# Editing an antibody Fv against the sulfurtransferase subunit TusB

Target, TusB from Gammaproteobacteria: MPALHLLANPEAARTCLLAASDGDAVLLIGDGVFARRIAGRSGIRFGVLKDDAASRGLEPMAGLEVLTYDGFVEWVANFAKTVTWR

Starting Fv: VH: EVQLQQSGAELVKPGASVKLSCKASGYTFTNSFMHWVKQRPGRGLEWIGRINPDRGITKYNLKFKSKATLTVDKPSSTAYMQLSSLTSEDSAVYYCAREPIGPSPTIDYWGQGTTLTVSS VL: QAVVTQESALTTSPGETVTLTCRSSTGAVADYYVPNWVQEKPRHLFTGLIGGTSDRFPGVPARFSGSLIGNKAALTITGAQTEDEAIYFCALRYDGLTVFGGGTKLTVL

In silico complex, binder last:
């Protein structure tokens, strides 16, 4: 598994996608959940942290896997490298 | 083309263990999860668990956590499931199935199934 | 532990539209779950149809469509054909855990 990208800043979304390679994953956390419309790129897995989206009033969206904090920890463990975008 | 080739039918005695295999081809083995599923007649499908082939990290249905052990061999692109302490309740057809990388990461390709019969 | 419920059997005729549904005991599909629709034909032939709410896998006929209806995932076959006679399973995934429904046997007469 290549890299996990933690997108915490929605303004970094474009740069994050340019840096991501096929097989990478992108997980939306914090304010990064406002960038949820970036999901849909082939070869990249997209997720969103449930509590961060819910606390901001955002509805679920196709193309995003909803994760609890336990699921977030599992994703971090499944990737050898994590990159945070603030 | 994606293919999942499963090992042949097994006939085993109660109390024994068995190791079922699933050889993948047509895609990058380490970039997808491998799932295992149990089917008994009239009982539908039961999800056993999944493995990350790159890291060896597993997630199990709690019902199967003490029954099944999932492993991989990266060089041969082969996934394995070991079933221990076999009883007649373990007689079933077992499938491997792929979860691809993509915007809707769900199960798409299935192996042909391996029939396991546990008989005295 | 979630229970995933599907109709046990449905009958349709060639050319008709039929909708299969999939519900979780623990909440609305839209709020928590990634659905997956799978077809089983005789001799254990399993084929993925729909990933997520509505994404058809490559090679799946356009008459198959996925959607959300209220609290349920739905699979619609628009213009059913005799070869669509099969068992259709719904799987719902939450937080990396997958639960299959009991399957719907579709008869096309």
């Amino acid at each position: 598994m290549p890299a996990l990208h933690l997108l915490a800043n929605p303004e970094a979304a474009r740069t994050c996608l340019l840096a991501a390679s096929d097989g990478d994953a992108v997980l939306l956390i914090g304010d990064g959940v406002f960038a949820r419309r970036i999901a849909g790129r082939s070869g990249i897995r997209f997720g969103v942290l449930k509590d961060d989206a819910a606390s901001r009033g955002l509805e679920p969206m196709a193309g995003l896997e909803v994760l609890t904090y336990d699921g977030f920890v599992e994703w971090v463990a499944n990737f050898a490298k994590t990159v945070t975008w603030r | 083309e994606v293919q999942l080739q499963q090992s042949g039918a097994e006939l085993v005695k109660p109390g024994a263990s068995v190791k079922l295999s699933c050889k993948a081809s047509g895609y990058t083995f380490t970039n997808s999860f491998m799932h295992w599923v149990k089917q008994r007649p009239g009982r539908g499908l039961e999800w056993i668990g999944r493995i990350n082939p790159d890291r060896g990290i597993t997630k199990y249905n709690l019902k199967f956590k003490s029954k099944a052990t999932l492993t991989v061999d990266k060089p041969s692109s082969t996934a394995y499931m070991q079933l221990s302490s076999l009883t007649s309740e373990d007689s079933a057809v077992y499938y491997c199935a792929r979860e691809p990388i993509g915007p809707s990461p769900t199960i798409d390709y299935w192996g042909q199934g391996t029939t396991l019969t546990v008989s005295s | 532990q979630a229970v995933v419920t599907q109709e046990s059997a449905l009958t349709t005729s060639p050319g008709e539209t039929v909708t299969l549904t999939c519900r979780s005991s623990t909440g609305a599909v839209a709020d928590y779950y990634v659905p997956n629709w799978v077809q089983e034909k005789p001799r254990h032939l399993f084929t993925g149809l729909i990933g997520g709410t509505s994404d058809r896998f490559p090679g799946v006929p356009a008459r198959f469509s996925g959607s959300l209806i209220g609290n349920k995932a739905a699979l619609t076959i628009t213009g059913a054909q005799t070869e669509d006679e099969a068992i259709y399973f719904c799987a719902l995934r939450y937080d990396g855990l997958t639960v299959f429904g009991g399957g719907t046997k579709l008869t096309v007469l």

In the starting model, the heavy chain's CDR-H2 loop meets a target helix carrying Glu74, Ala77 and Asn78. CDR-H3 lies against target Gly40, Gly43 and Arg45, while the light chain's CDR-L3 reaches target Glu65, Thr68 and Gly71. Residues are numbered sequentially along each chain, without an antibody numbering scheme.

All structures and binding effects here come from computation rather than experiment. Each variant is built on, and compared with, the best design so far, called the reference.

## The loops facing the target helix

Relative to the starting reference, heavy R50D+N52G is predicted to bind much worse. Heavy Arg50 originally forms a salt bridge with target Glu74, and heavy Asn52 hydrogen-bonds to target Asn78, including its backbone. The variant has no reliable pose. Aspartate could repel Glu74 and glycine has no side chain to bond with, so either edit may be responsible.

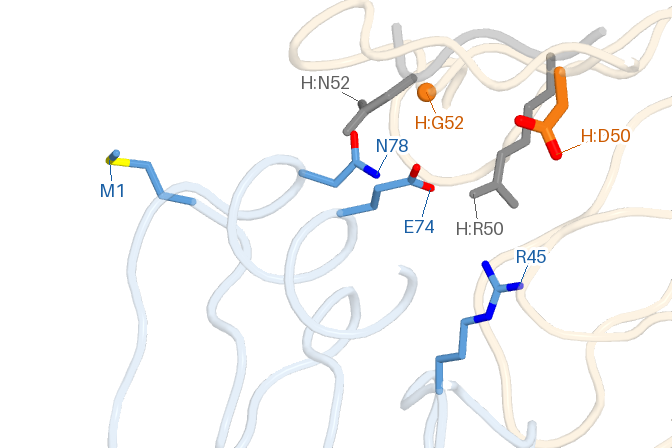
Heavy R50D+N52G near target Arg45, Glu74 and Asn78, with old side chains gray, new ones orange and target residues blue. Dashes in these pictures mark polar contacts in a single prediction; the text follows the consensus of the predictions, so the two can differ.

It seems that heavy F33H + light D95P is strongly unfavorable to predicted binding. Heavy Phe33 only grazes target Arg45 and Asn78, but light Asp95 hydrogen-bonds to target Thr68 and the Gly71 backbone. Proline cannot supply that polar side chain, which may help explain why the variant cannot be placed with confidence.

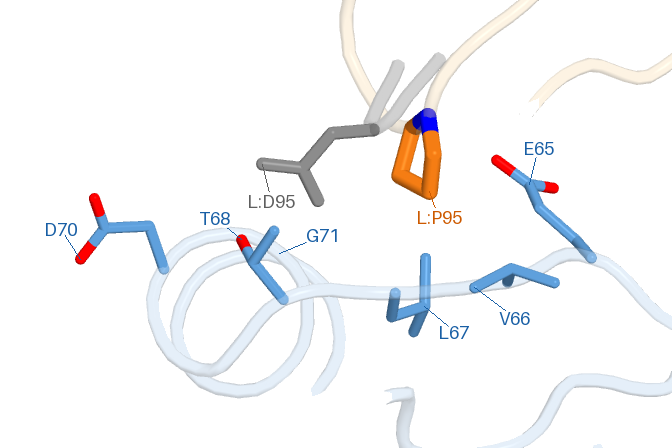
Light D95P, laid onto the reference pose, near target Val66, Thr68 and Gly71.

As far as modelled binding goes, heavy F33L+N52S is detrimental. The pose is again uncertain. Serine may be too short to reproduce the bonds from heavy Asn52 to target Asn78, though losing the aromatic ring at heavy 33 could also matter.

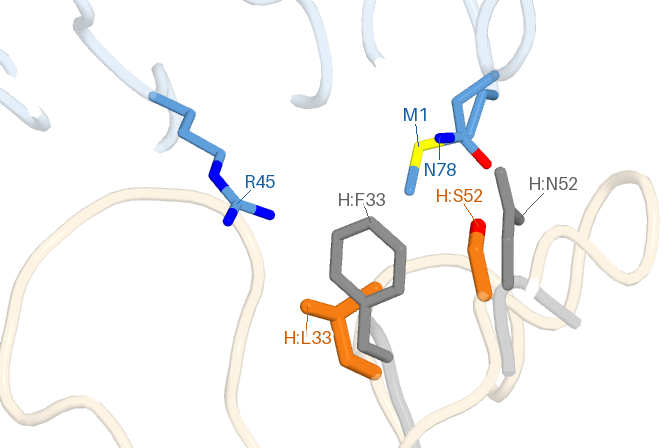
Heavy F33L+N52S, laid onto the reference pose, near target Met1, Arg45 and Asn78.

## Target Arg45 and the heavy-chain loops

The heavy T30V + light R93Y change increases predicted affinity, and this variant becomes the reference. Heavy 30, in CDR-H1, makes no lasting contact in either form. Light Arg93 pairs with target Glu65 but sits near the like charge of target Arg45; tyrosine gives up both and hydrogen-bonds to Arg45. Heavy Arg55 also gains a bond to the target Ala77 backbone. Neither edit can be credited separately.

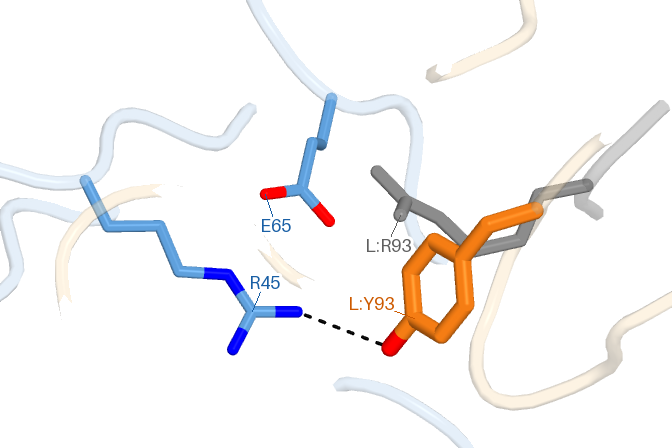
Light R93Y beside target Arg45 and Glu65.

Relative to this reference, heavy D54T is expected to bind much worse. Heavy Asp54 merely brushes target Met1, yet the threonine variant lacks a dependable pose. The contacts do not explain this; aspartate may support the shape of CDR-H2.

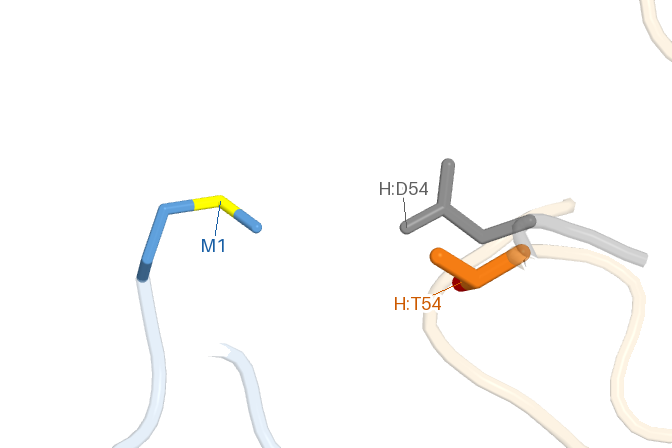
Heavy D54T beside target Met1.

Heavy P103G appears favorable to predicted binding and is carried forward. In CDR-H3, proline rests against target Gly43, whereas glycine makes backbone-to-backbone hydrogen bonds with target Gly23 and Asp24. Glycine is flexible and has the backbone NH that proline lacks, which plausibly lets the loop settle closer. Heavy Glu99 gains a salt bridge with target Arg45 and heavy Ile101 packs against target Phe79, although heavy Arg50 loses its bridge to Glu74.

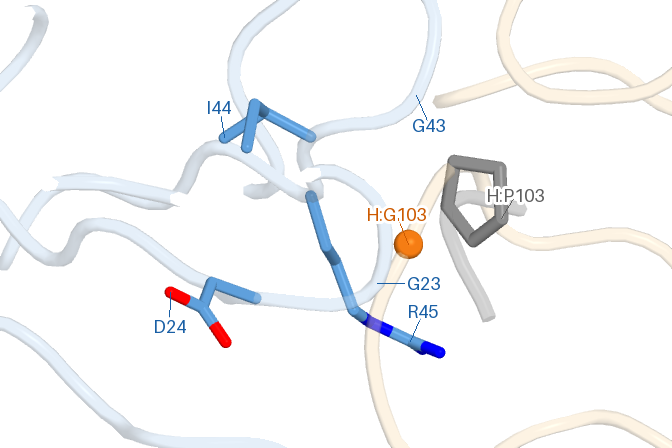
Heavy P103G among target Gly23, Asp24, Gly43 and Arg45.

For modelled binding, heavy F33D+R55M is highly detrimental. In the reference, heavy Phe33 now leans on target Asn78, while heavy Arg55 lightly touches target Ala77, Phe79 and Ala80. No trustworthy pose emerges for the variant. Trading a broad ring for a small charged group may be the larger cost, but the edits are not separated.

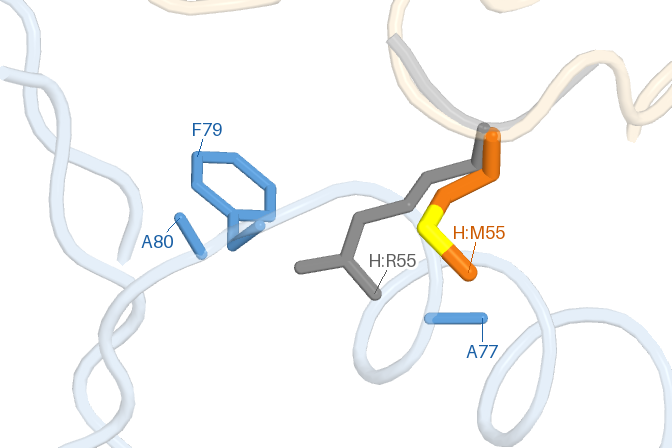
Heavy R55M, laid onto the reference pose, near target Ala77, Phe79 and Ala80.

The heavy G103F change decreases predicted affinity. Phenylalanine packs against target Gly23 and Gly43, but the backbone bonds to Gly23 and Asp24 disappear. The ring probably holds the loop too far out, and recovering the bridge from heavy Arg50 to target Glu74 does not compensate.

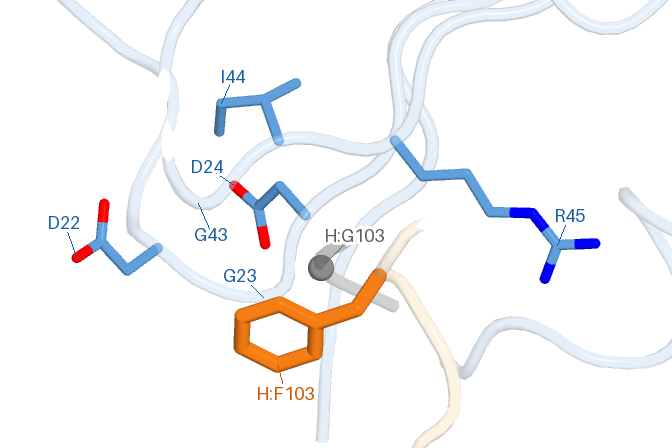
Heavy G103F among target Gly23, Asp24, Gly43 and Arg45.

## The light-chain loops

Compared with the reference, light D95S is predicted to bind worse. Serine keeps the hydrogen bonds to target Thr68, but loses aspartate's packing against it and a backbone bond with target Val66. This suggests that the fit of the larger side chain matters along with its polarity.

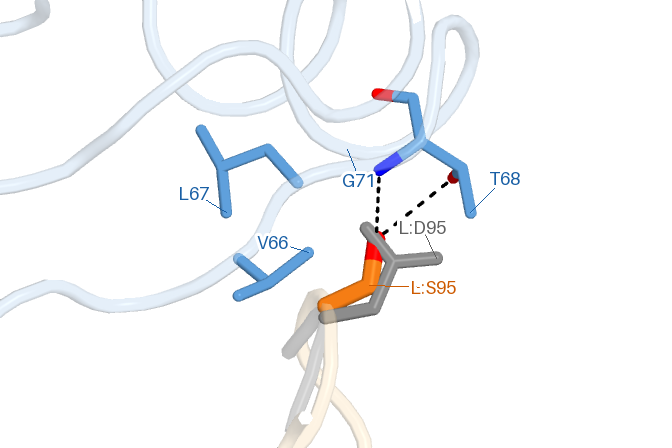
Light D95S beside target Val66, Thr68 and Gly71.

Light D31I seems inconsequential for predicted binding, so the reference stays. Light Asp31, in CDR-L1, skims target Pro60 and Val66, and isoleucine packs against target Glu59 and Pro60. Added nonpolar contact here brings no evident benefit.

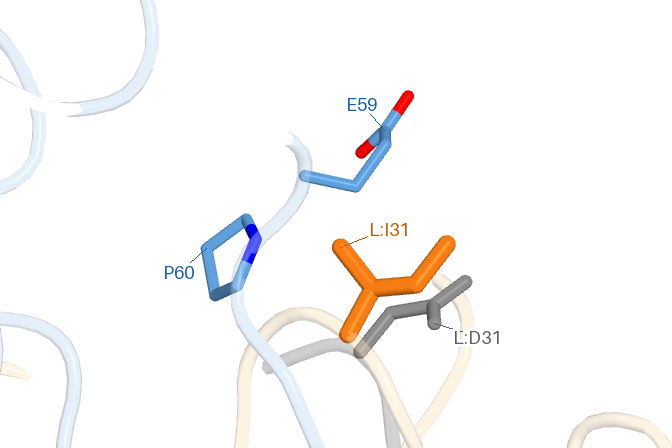
Light D31I beside target Glu59 and Pro60.

## CDR-H3, CDR-L3 and their neighbors

As far as computed binding goes, heavy F33D+I101V is very detrimental. Heavy Phe33 and Ile101 lie against target Asn78 and Phe79 respectively, and neither smaller replacement holds a contact. The pose shifts, breaking the bond from heavy Asn52 to the Asn78 backbone and the bridge from heavy Glu99 to Arg45. One or both large side chains likely help seat the heavy chain.

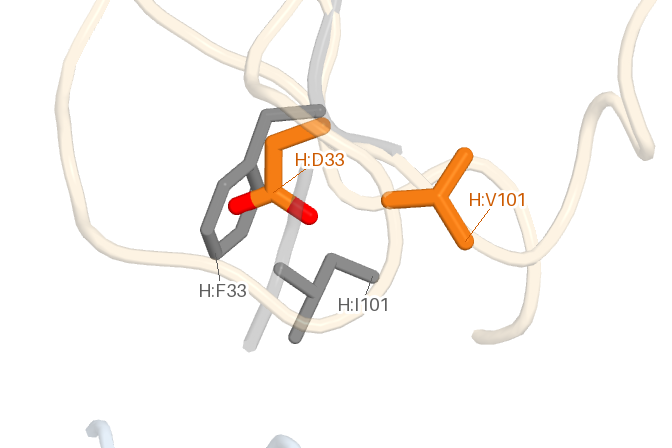
Heavy F33D+I101V, with the reference binder laid onto the new pose and no target residue close enough to draw.

The light Y93R change increases predicted affinity, giving a new reference. By this stage tyrosine has only slight contact with target Arg45. The restored arginine packs against target Glu65, despite the nearby positive charge of Arg45, and backbone hydrogen bonds appear from heavy Gly103 to Arg45 and light Gly96 to Glu65. The preferred residue may depend on the surrounding loops, or the earlier gain may have come from heavy T30V.

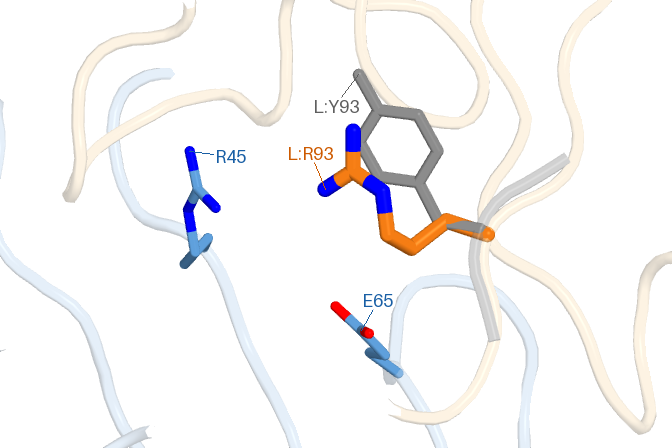
Light Y93R beside target Arg45 and Glu65.

Relative to that reference, heavy G102A is expected to bind worse. Glycine sits loosely among target Gly23, Asp24, Arg45 and Phe79, and alanine presses against target Pro2 and Gly23. Heavy Gly103 loses its bond to Asp24, and heavy Asn52 its bond to the Asn78 backbone. Even a methyl group seems enough to displace this loop.

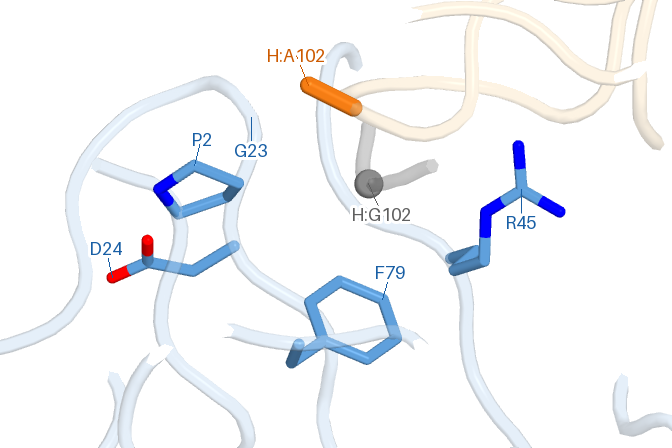
Heavy G102A among target Pro2, Gly23, Asp24, Arg45 and Phe79.

It seems that light V34T+Y94H favors predicted binding, and both edits join the reference. Threonine rests against target Glu65 as valine does, and its hydroxyl may better suit that charged neighbor. At light 94, glancing contact moves from target Glu65 and Val66 to Thr68. Elsewhere, heavy Asn31 and Ile57 gain packing against target Pro2 and Asn78, while some other contacts fade. The local contacts do not single out a cause.

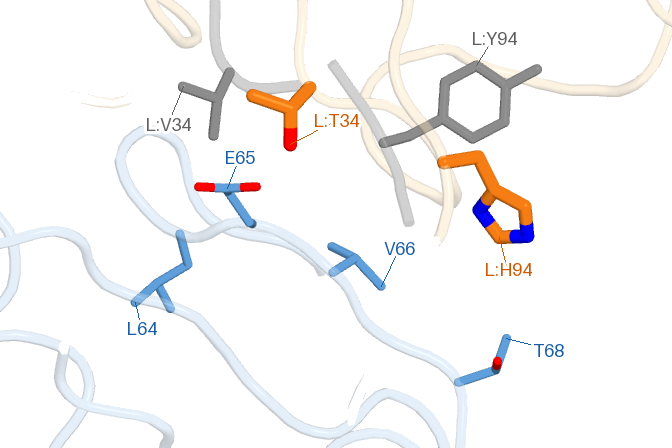
Light V34T+Y94H near target Leu64, Glu65, Val66 and Thr68.

For modelled binding, heavy F33S+G103Y is severely detrimental. It removes the ring against target Asn78 and adds bulk where heavy Gly103 bonds to the backbone of target Gly23, Asp24 and Arg45. The variant has no convincing pose. Crowding would fit the phenylalanine result at heavy 103, though F33S may contribute.

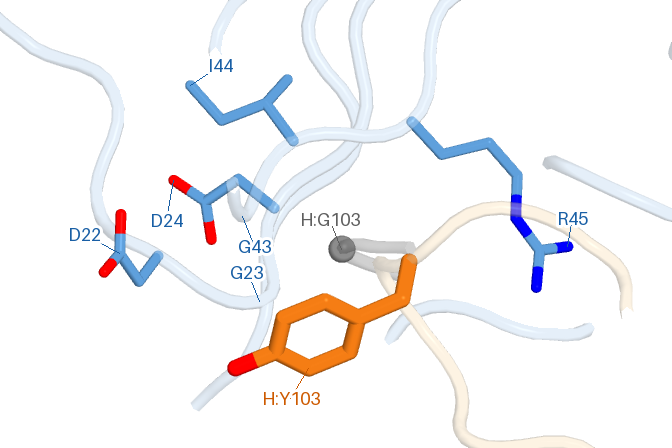
Heavy G103Y among target Gly23, Asp24, Gly43 and Arg45.

The heavy P105H + light R93G change leaves predicted affinity about the same and is not adopted. Histidine only grazes target Arg45, where heavy Pro105 packs against it. Glycine removes both light Arg93's salt bridge with target Glu65 and its closeness to the positive Arg45, so these effects may offset each other.

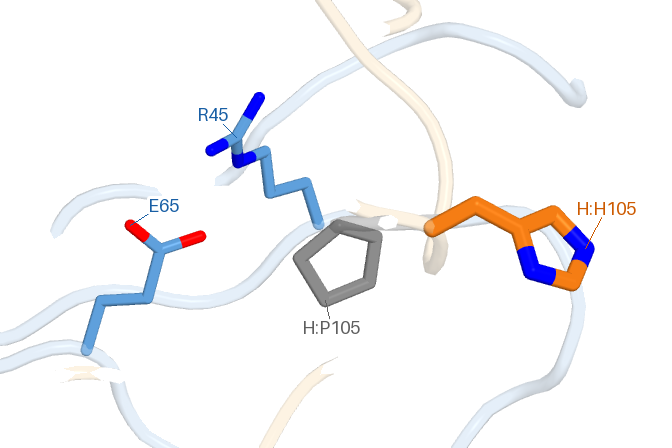
Heavy P105H near target Arg45 and Glu65.

## The interface as a whole

The best design carries heavy T30V+P103G and light V34T+Y94H, with light 93 back at arginine. It is predicted to bind far better than the start, through a confidently modelled interface.

Final Fv: VH: EVQLQQSGAELVKPGASVKLSCKASGYTFVNSFMHWVKQRPGRGLEWIGRINPDRGITKYNLKFKSKATLTVDKPSSTAYMQLSSLTSEDSAVYYCAREPIGGSPTIDYWGQGTTLTVSS VL: QAVVTQESALTTSPGETVTLTCRSSTGAVADYYTPNWVQEKPRHLFTGLIGGTSDRFPGVPARFSGSLIGNKAALTITGAQTEDEAIYFCALRHDGLTVFGGGTKLTVL

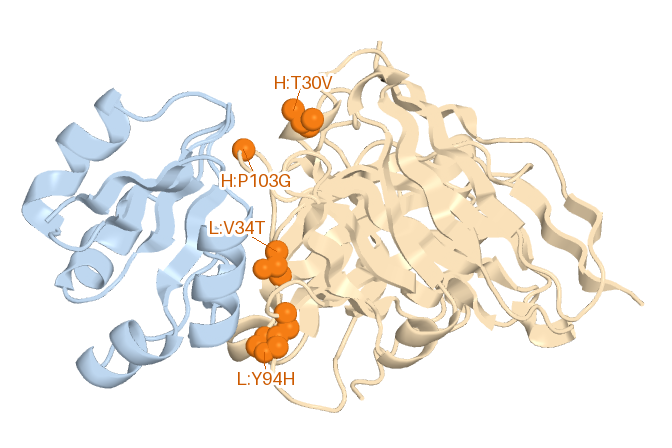
The final complex, with the target pale blue, the binder pale orange and side chains that differ from the start as orange spheres.

The predictions favor a CDR-H3 whose backbone can lie close to target Gly23, Asp24 and Arg45. That means glycine at heavy 102 and 103, avoiding even alanine at the first and proline or aromatic rings at the second. Alongside them, acidic heavy Glu99 pairs with Arg45 and hydrophobic heavy Ile101 covers target Phe79.

At the target helix, the models favor keeping aromatic heavy Phe33 and the amide of heavy Asn52 against Asn78, although both were only changed alongside other edits. Heavy Lys59 supplies the positive partner for Glu74. Heavy Asp54 is best left in place despite its minimal contact.

On the light chain, Asp95 is preferred to serine for bonding and packing at target Thr68. Thr34 and Arg93 meet target Glu65, though Arg93 appears replaceable in some settings, and light 31 accepts either a charged or a nonpolar side chain. Above all, the predictions argue against adding packing at the expense of backbone hydrogen bonds.